Designing an antibody Fv against a SnoaL-like protein

The target is a SnoaL-like protein from Marinicella, possibly one domain of it, and its residues are written without a prefix: MNNDPLKITELYFNLSNQANLNAIELLFHPEATYSSAHTGLYYGIDDIMAMMKKFFDQFSSIHWQINAMKATDQHITETEFTCLTTDHSGVVVERSGVERLVVVDALIRHVEVR

The starting Fv has a heavy chain (H:) and a light chain (L:), each numbered sequentially: VH: QVQLQESGPGLVKPSETLSLTCTVSGGSLKSRYRSWGWIRQPPGKGLEWIGSIFRGKLILYNPSLKSRVTISVDTSKNQFSLKMNSMTAADTAVYYCARLEILGIDASIGHVDVYFEYWGQGTLVTVSS VL: QSALTQPPSVSGAPGQRVAISCTGSSANIGDDNDVHWYQQLPRTAPKLLIYGNDKRPSGVPDRFSGSQSGTSASLVITGLQPEDEADYFCQSTDSSLGKTVFGTGTKVTVL

The two are predicted to dock like this:
């Protein structure tokens, strides 16, 4: 069983790049929380997955480029990323940010995105 | 302590639909912490995974059976069910329901590494004309 | 078609060591998918014996051990007992087939 927070975080971004929401859902603790400066605050896996579906549906493609990833704590990872989105009209937008994951027992308990 | 009990007909005619039910006690099908599945075993042979319900919501099927299998949940009765269409003699088997645990997800394709911790006693289904 | 192959049978006298191989491929055991083992006594449901390659659930004696290397896994029974006479199945995930797969099964006979 892979309990390493860095490996779980790497998997989360890989699945996000595949838009594989079914697999992403399995990574979250059922009572996880999600805080994003961009999309807001969400409580529990149902709210988180609804937000992710709405977000991904806006785009014909999304790609997270990982610029750096480190464990800041036994349970906490920090990822610097650049996200490229292409909407359905073909408009490309690039933004950078920092995402922190709290991982316990191979499940994501909290996500913070700035 | 979780217990699982399969129920359904022991005899099915060729081309008919098998319908089996697993009744769960000592645990809840609404739980987002538990996952459940169906496995079958032809007499004297090995085991074949049919499909699973992950954490009360996501249902995945064995690709070889997917076209004729449906798994459903009735949370009010704490039961999950298996329907398998177009039964043939090759489908004669003991059918088990089970509780499973997720160990990990395959990074490349998002498939799930699981093991089956608790099993029902099984029910023999014979397909005979 | 079976993605995991086991010998059809192994045997040993009481007190001896037996080993059961589970031979897979780069698409399953070799793709960092763990191996799990089940014991099936005659006319009963399978029972989880080993999970995560080498971990024993509560109640499983320490004379059962599992290991994994490369594309193969092994279940070892030391101090073989008459009650160990059963069928044993390995199980893993196959990434190429996109599914859970079980081994072909091994009958252990206690002489």
């Amino acid at each position: 069983m892979n309990n390493d927070p860095l490996k779980i975080t790497e998997l989360y971004f890989n699945l996000s790049n595949q838009a594989n929401l079914n697999a992403i859902e399995l990574l979250f603790h059922p009572e996880a929380t999600y805080s994003s400066a961009h999309t807001g605050l969400y409580y529990g896996i149902d709210d988180i997955m609804a937000m992710m579906k709405k977000f991904f549906d806006q785009f014909s493609s999304i790609h997270w480029q990982i610029n750096a990833m480190k464990a800041t704590d036994q349970h906490i990872t920090e990822t610097e990323f650049t996200c490229l989105t292409t909407d359905h009209s073909g408009v490309v937008v690039e933004r950078s940010g920092v995402e922190r994951l709290v991982v316990v027992d191979a499940l994501i308990r909290h996500v913070e995105v700035r | 302590q979780v217990q699982l009990q399969e129920s359904g007909p022991g005899l099915v005619k060729p081309s008919e639909t098998l319908s089996l039910t697993c009744t769960v006690s000592g645990g809840s099908l609404k739980s987002r912490y538990r996952s459940w599945g169906w496995i079958r075993q032809p007499p004297g042979k090995g085991l074949e995974w049919i499909g699973s319900i992950f954490r009360g919501k996501l249902i995945l099927y064995n690709p070889s059976l997917k076209s004729r299998v449906t798994i459903s949940v009735d949370t009010s009765k704490n039961q999950f069910s298996l329907k398998m269409n177009s039964m043939t003699a090759a489908d004669t088997a003991v059918y088990y329901c089970a509780r499973l645990e997720i160990l990990g997800i395959d990074a490349s394709i998002g498939h799930v590494d699981v093991y089956f911790e608790y099993w029902g006693q099984g029910t023999l289904v014979t397909v005979s004309s | 078609q079976s993605a995991l192959t086991q010998p059809p049978s192994v045997s040993g006298a009481p007190g001896q060591r037996v080993a059961i191989s589970c031979t897979g491929s780069s698409a399953n055991i070799g793709d960092d998918n763990d191996v799990h083992w089940y014991q099936q006594l005659p006319r009963t449901a399978p029972k989880l014996l080993i999970y995560g390659n080498d971990k024993r659930p509560s109640g499983v004696p320490d004379r059962f051990s599992g290991s994994q290397s490369g594309t193969s896994a092994s279940l070892v029974i030391t101090g073989l007992q008459p009650e160990d006479e059963a069928d044993y199945f390995c199980q893993s995930t196959d990434s190429s087939l996109g599914k859970t797969v079980f081994g072909t099964g091994t009958k252990v006979t206690v002489l």

All structures and binding effects described here are computed predictions, not measurements.

What impact does H:K57H have on binding strength? It is predicted to be about the same. In CDR-H2, H:K57 forms salt bridges with the target's E25 and D46. Histidine gives these up but hydrogen-bonds to E25 and rests against it, which may compensate. The starting design remains the reference, the best so far, on which each mutant is built.

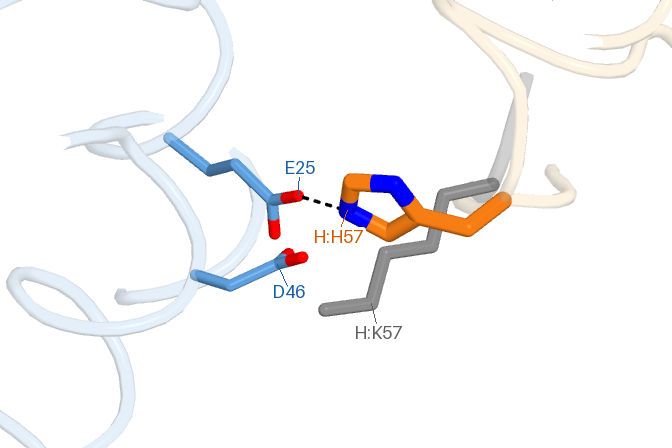
H:K57H beside E25 and D46, with the old side chain in gray, the new one in orange and target residues in blue. In every panel, a dashed line is a polar contact in that particular model; some don't hold up in repeat predictions, and the text doesn't count them.

What does H:R32N + H:G110Y do to complex formation? It is predicted to be strongly disfavoured. H:R32 in CDR-H1 pairs with E25 and D46 and lies against P30, while H:G110 in CDR-H3 grazes N20 and A23. The mutant cannot be placed reliably, so lost charge and added bulk are only possible explanations.

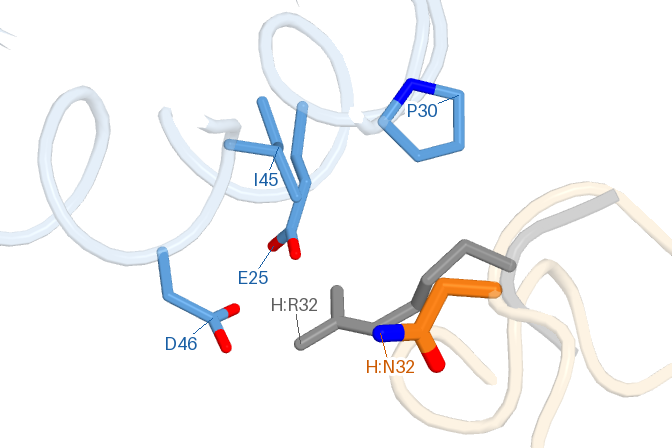
H:R32N with E25, P30, I45 and D46.

Will H:R32S + H:L58A + H:L103R let the binder engage the target more strongly? No, much less strongly, by prediction. The arginine's salt bridges are again given up, along with the leucines that cover N22 and L26 (H:L58) and M1 (H:L103). No dependable pose emerges, and the changes cannot be judged separately.

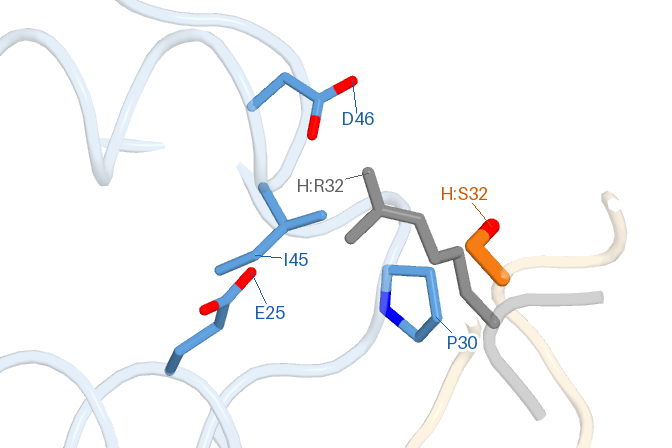
H:R32S with E25, P30, I45 and D46.

What would you expect from H:I102V + H:G110T? Expect weaker binding. Both original CDR-H3 residues only skim the target, H:I102 at L26 and H:G110 at N20 and A23. The mutant's placement is uncertain, and such light contacts do not explain the loss.

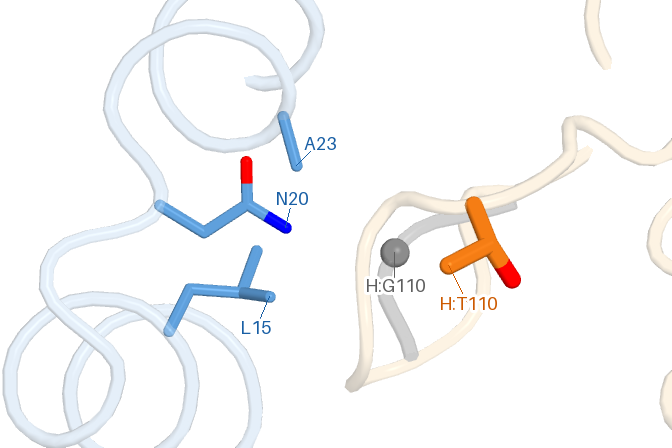
H:G110T, laid onto the earlier design's pose, with L15, N20 and A23.

If we swap in H:R32Q + H:G110S, does the binder hold on any differently? Yes, it is predicted to hold less well. Glutamine is long and polar but lacks arginine's charge for E25 and D46, and even serine may restrict a loop that glycine leaves flexible. Without a trustworthy pose, both ideas stay tentative.

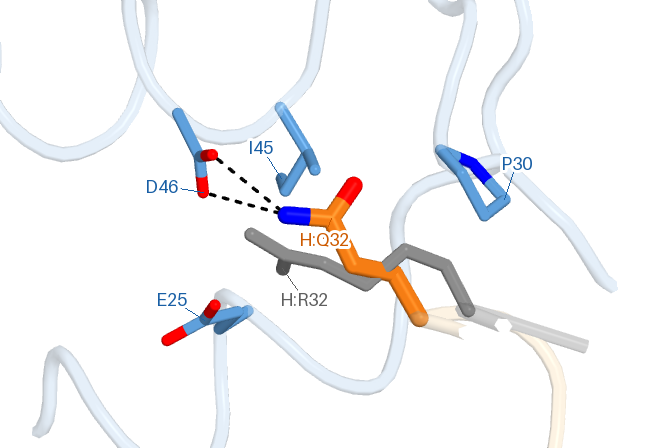
H:R32Q with E25, P30, I45 and D46.

How does H:Y33L + H:L103Y change affinity? The prediction is that it rises. H:Y33 lies against H29 and P30, and leucine keeps the P30 contact. H:Y103 replaces a nonpolar contact with M1 by a hydrogen bond between the two backbones. H:K57 settles against E25 and H:I102 against L26, while H:R55 and L:D34 lose hydrogen bonds to the backbones of F28 and M1, respectively. Neither change can be credited alone, and both enter the reference.

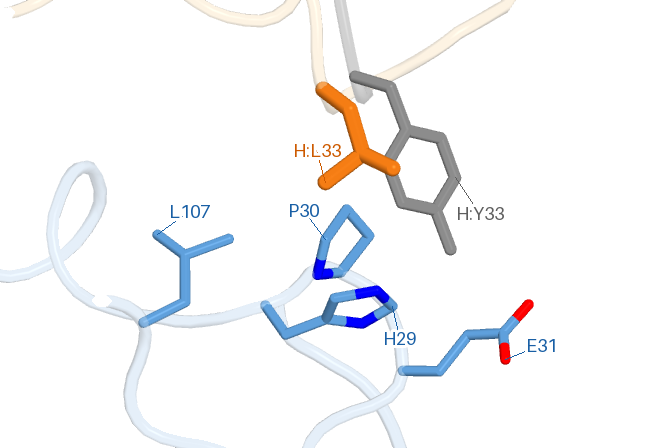
H:Y33L with H29, P30, E31 and L107.

What impact does H:L58I + H:D106S + H:S108A have on binding strength? It is predicted to increase. Isoleucine keeps the contacts with N22 and L26 and adds E25, so its branching may suit this helix. H:S106 brushes L11, where aspartate had no lasting contact, and H:A108 stays lightly against Q18. H:Y103 also gains a further hydrogen bond to the M1 backbone. All three changes are carried forward.

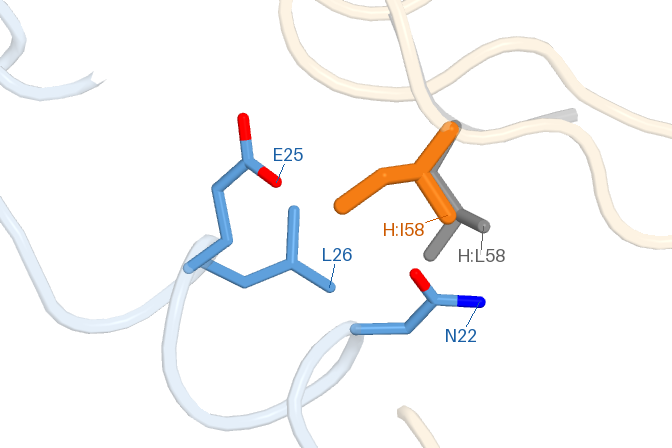
H:L58I with N22, E25 and L26.

What does H:I109N do to complex formation? It is predicted to be strongly favoured. The isoleucine has no stable contact, whereas the backbone of H:N109 hydrogen-bonds to N20, and that of H:A108 now bonds to Q18. H:I102 and H:I105 move against M1, while H:Y103 loses its packing and extra bond there and H:I105 leaves L27. Because the new bonds come from the backbone, asparagine probably helps by letting the loop take a better shape. This mutant becomes the reference.

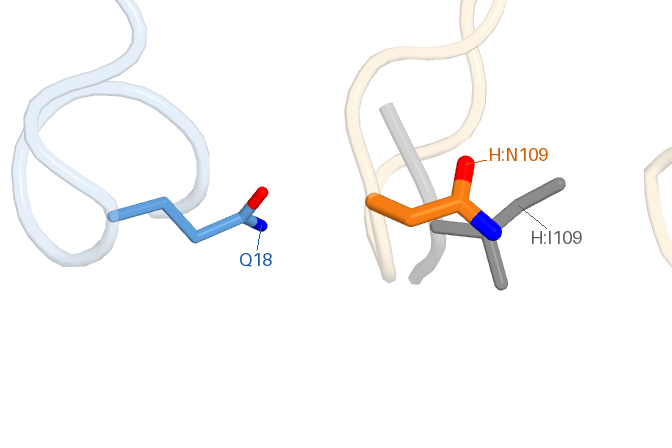
H:I109N with Q18.

Will H:G110I let the binder engage the target more strongly? No, the model has it engaging far less strongly. Glycine sits lightly against L15, Q18, N20 and A23, and isoleucine keeps no lasting contact. Both newly won backbone bonds vanish, as does the contact of H:F54 with L26, though H:I105 regains L27. The loop seems to need glycine's small size or flexibility here.

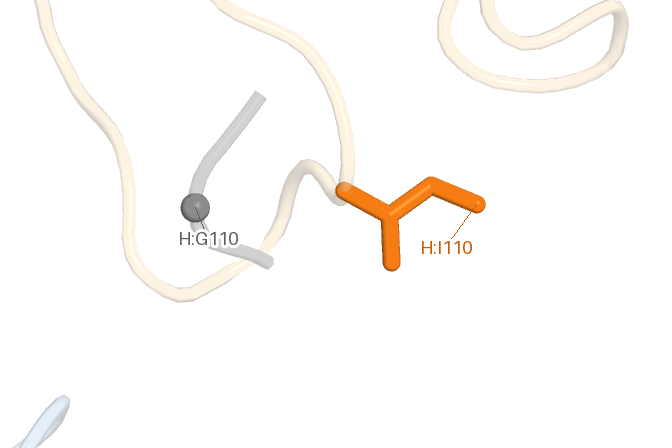
H:G110I, with the old binder laid onto the new pose and no target residue near enough to draw.

What would you expect from H:K57H + H:G104S? Expect stronger binding. Histidine again trades the salt bridges for a hydrogen bond to E25, serine grazes M1 as glycine did, and H:R55 comes off L26. These contacts hardly explain the gain. H:K57H alone was neutral in the starting design, so the serine or the altered surroundings may matter. Both changes join the reference.

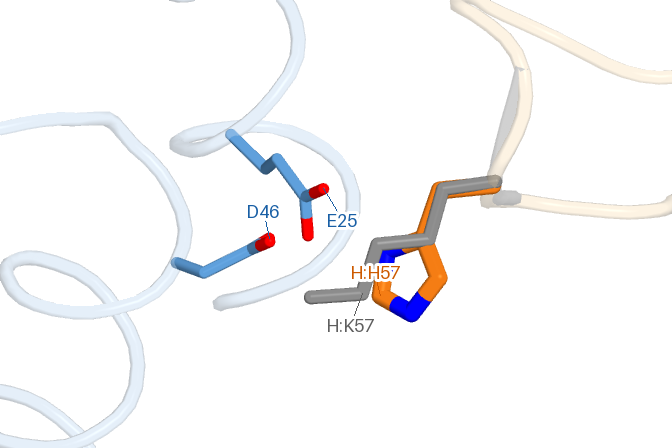
H:K57H with E25 and D46.

If we swap in H:R32H + H:S104F + H:G110N, does the binder hold on any differently? Yes, its predicted hold is far weaker. H:H32 lies against H29 and P30, which H:L33 leaves, and makes no salt bridges. H:F104 finds no stable partner, H:N110 only skims N20, and H:I102 loses M1. New contacts elsewhere with L15, I45 and L107 apparently fail to compensate.

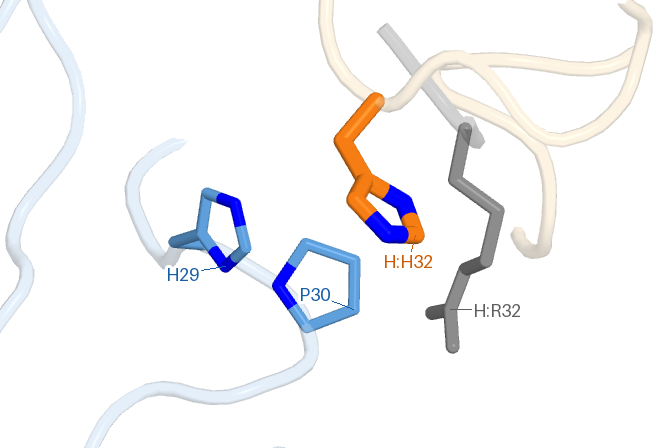
H:R32H with H29 and P30, the old binder laid onto the new pose.

How does H:F54V + H:A107I change affinity? Computed affinity falls sharply. Valine still meets L26, and H:I107 adds E10 and L11 to alanine's N14 contact and backbone bond to Q18. H:R55 returns to L26, but H:L33 loses H29 and H:I58 loses N22. The contacts do not readily explain so large a drop. Valine may cover L26 less well than a ring, or isoleucine may crowd the helix.

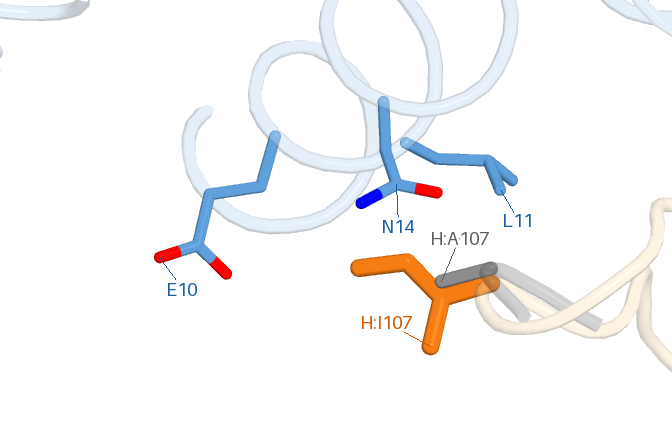
H:A107I with E10, L11 and N14.

What impact does H:S31I + H:I105K have on binding strength? A large decrease is predicted. H:S31 only brushes P30, but H:I105 nestles among the nonpolar M1, L11 and L26. Burying a charge there is a plausible cause, although the mutant has no reliable pose and carries a second change.

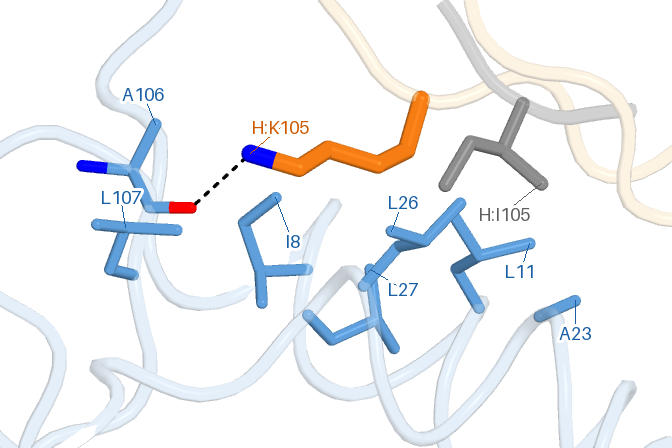
H:I105K with I8, L11, A23, L26, L27, A106 and L107.

What does H:Y103L + H:N109K do to complex formation? It is predicted to be disfavoured. Leucine keeps the backbone bond with M1, but H:K109 loses the bond to N20 and H:A108 loses its bond to Q18. This fits the idea that asparagine shapes the loop, without clearing the leucine of a part in the loss.

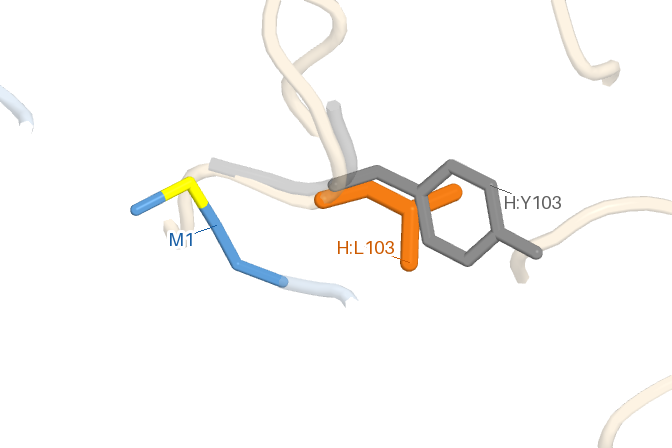
H:Y103L with M1.

Will H:I105R + H:G110D let the binder engage the target more strongly? No, predicted engagement is much weaker. Arginine keeps none of isoleucine's nonpolar contacts, and the binder shifts. The H:D110 backbone bonds to Q18 and H:R55 regains L26, but H:I102 and H:Y103 lose their hold on M1 and H:L33 leaves H29. A charge at H:105 again looks unsuitable, though the glycine is lost too.

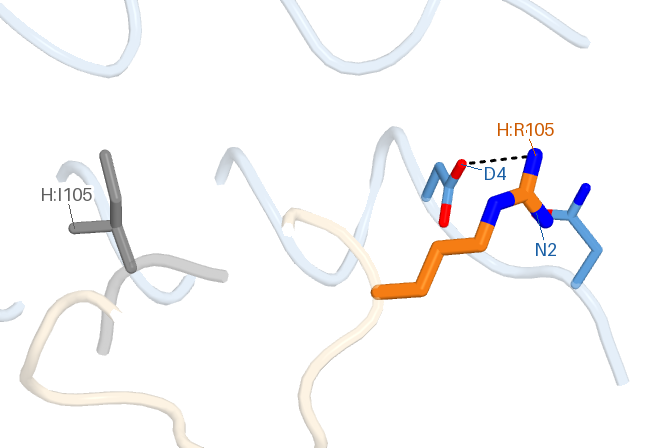
H:I105R with N2 and D4, the old binder laid onto the new pose.

What would you expect from H:R32K + H:I102T + H:Y103M? Expect much weaker binding. Lysine keeps P30 and the salt bridge to D46 but misses E25, perhaps because it lacks arginine's broad charged tip. The polar H:T102 loses L26 and scarcely reaches M1, while H:M103 keeps the backbone bond. H:L33 loses H29, and H:R55 regains L26 and F28 without rescuing the mutant.

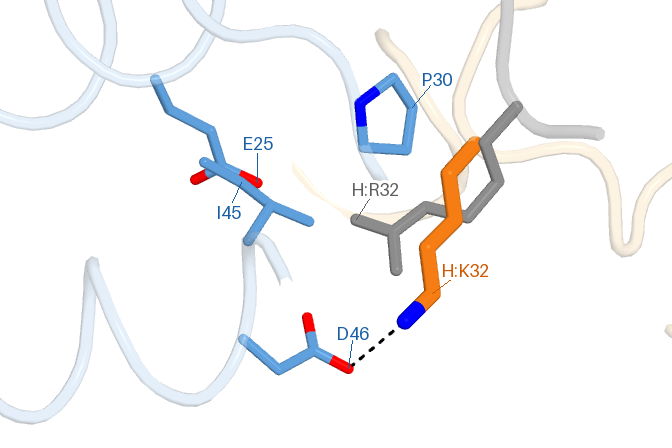
H:R32K with E25, P30, I45 and D46.

If we swap in H:A108T, does the binder hold on any differently? Not really, as the predicted hold is about the same. Both residues bond to Q18 through the backbone, which may explain why a slightly larger side chain matters little. The reference keeps alanine.

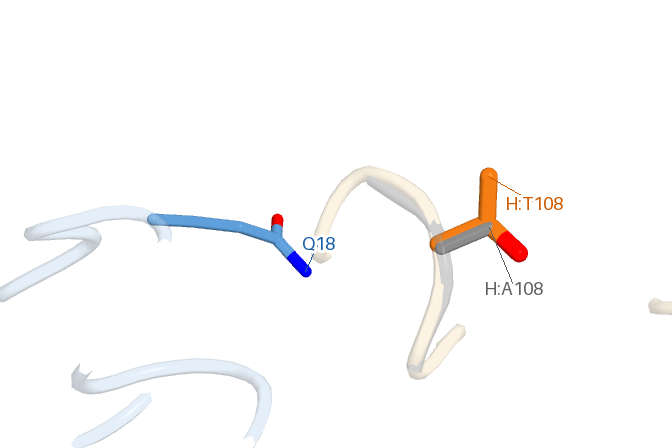
H:A108T with Q18.

The best design overall carries H:Y33L + H:K57H + H:L58I + H:L103Y + H:G104S + H:D106S + H:S108A + H:I109N. It is predicted to bind far better than the start, with a confidently modelled interface: VH: QVQLQESGPGLVKPSETLSLTCTVSGGSLKSRLRSWGWIRQPPGKGLEWIGSIFRGHIILYNPSLKSRVTISVDTSKNQFSLKMNSMTAADTAVYYCARLEIYSISAANGHVDVYFEYWGQGTLVTVSS VL: QSALTQPPSVSGAPGQRVAISCTGSSANIGDDNDVHWYQQLPRTAPKLLIYGNDKRPSGVPDRFSGSQSGTSASLVITGLQPEDEADYFCQSTDSSLGKTVFGTGTKVTVL

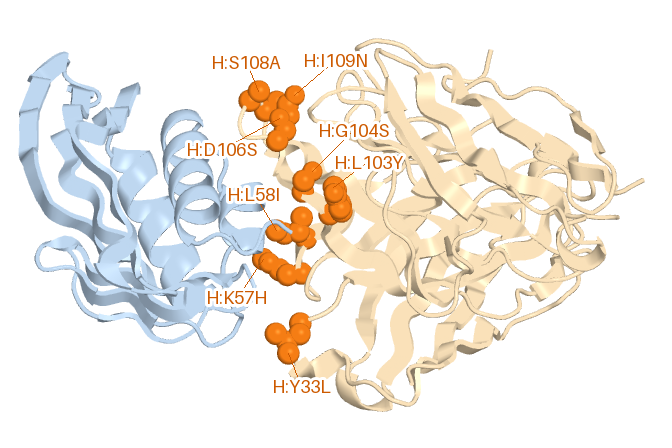
The whole final complex, with the target in pale blue, the binder in pale orange and side chains that differ from the start as orange spheres.

The predictions favour a heavy chain that covers the target's nonpolar patch at M1, L11 and L26 with hydrophobic side chains: H:F54, H:I58, H:I102 and H:I105. At the acidic E25 and D46 they favour arginine at H:32, with either histidine or lysine at H:57. Next to these, H:L33 covers H29 and P30.

They also favour a CDR-H3 shaped to bond through its backbone, with H:Y103 meeting M1, H:A107 and H:A108 meeting Q18, and H:N109 meeting N20. The clearest single-change evidence supports asparagine at H:109 and glycine at H:110, while H:108 accepts alanine or threonine.

Above all, the predictions argue against replacing H:G110, since every mutant that does so fares worse. They also discourage replacing H:R32, putting a charge at H:105, and shrinking H:F54 or H:I102 or enlarging H:A107, although each of these is seen only alongside other changes.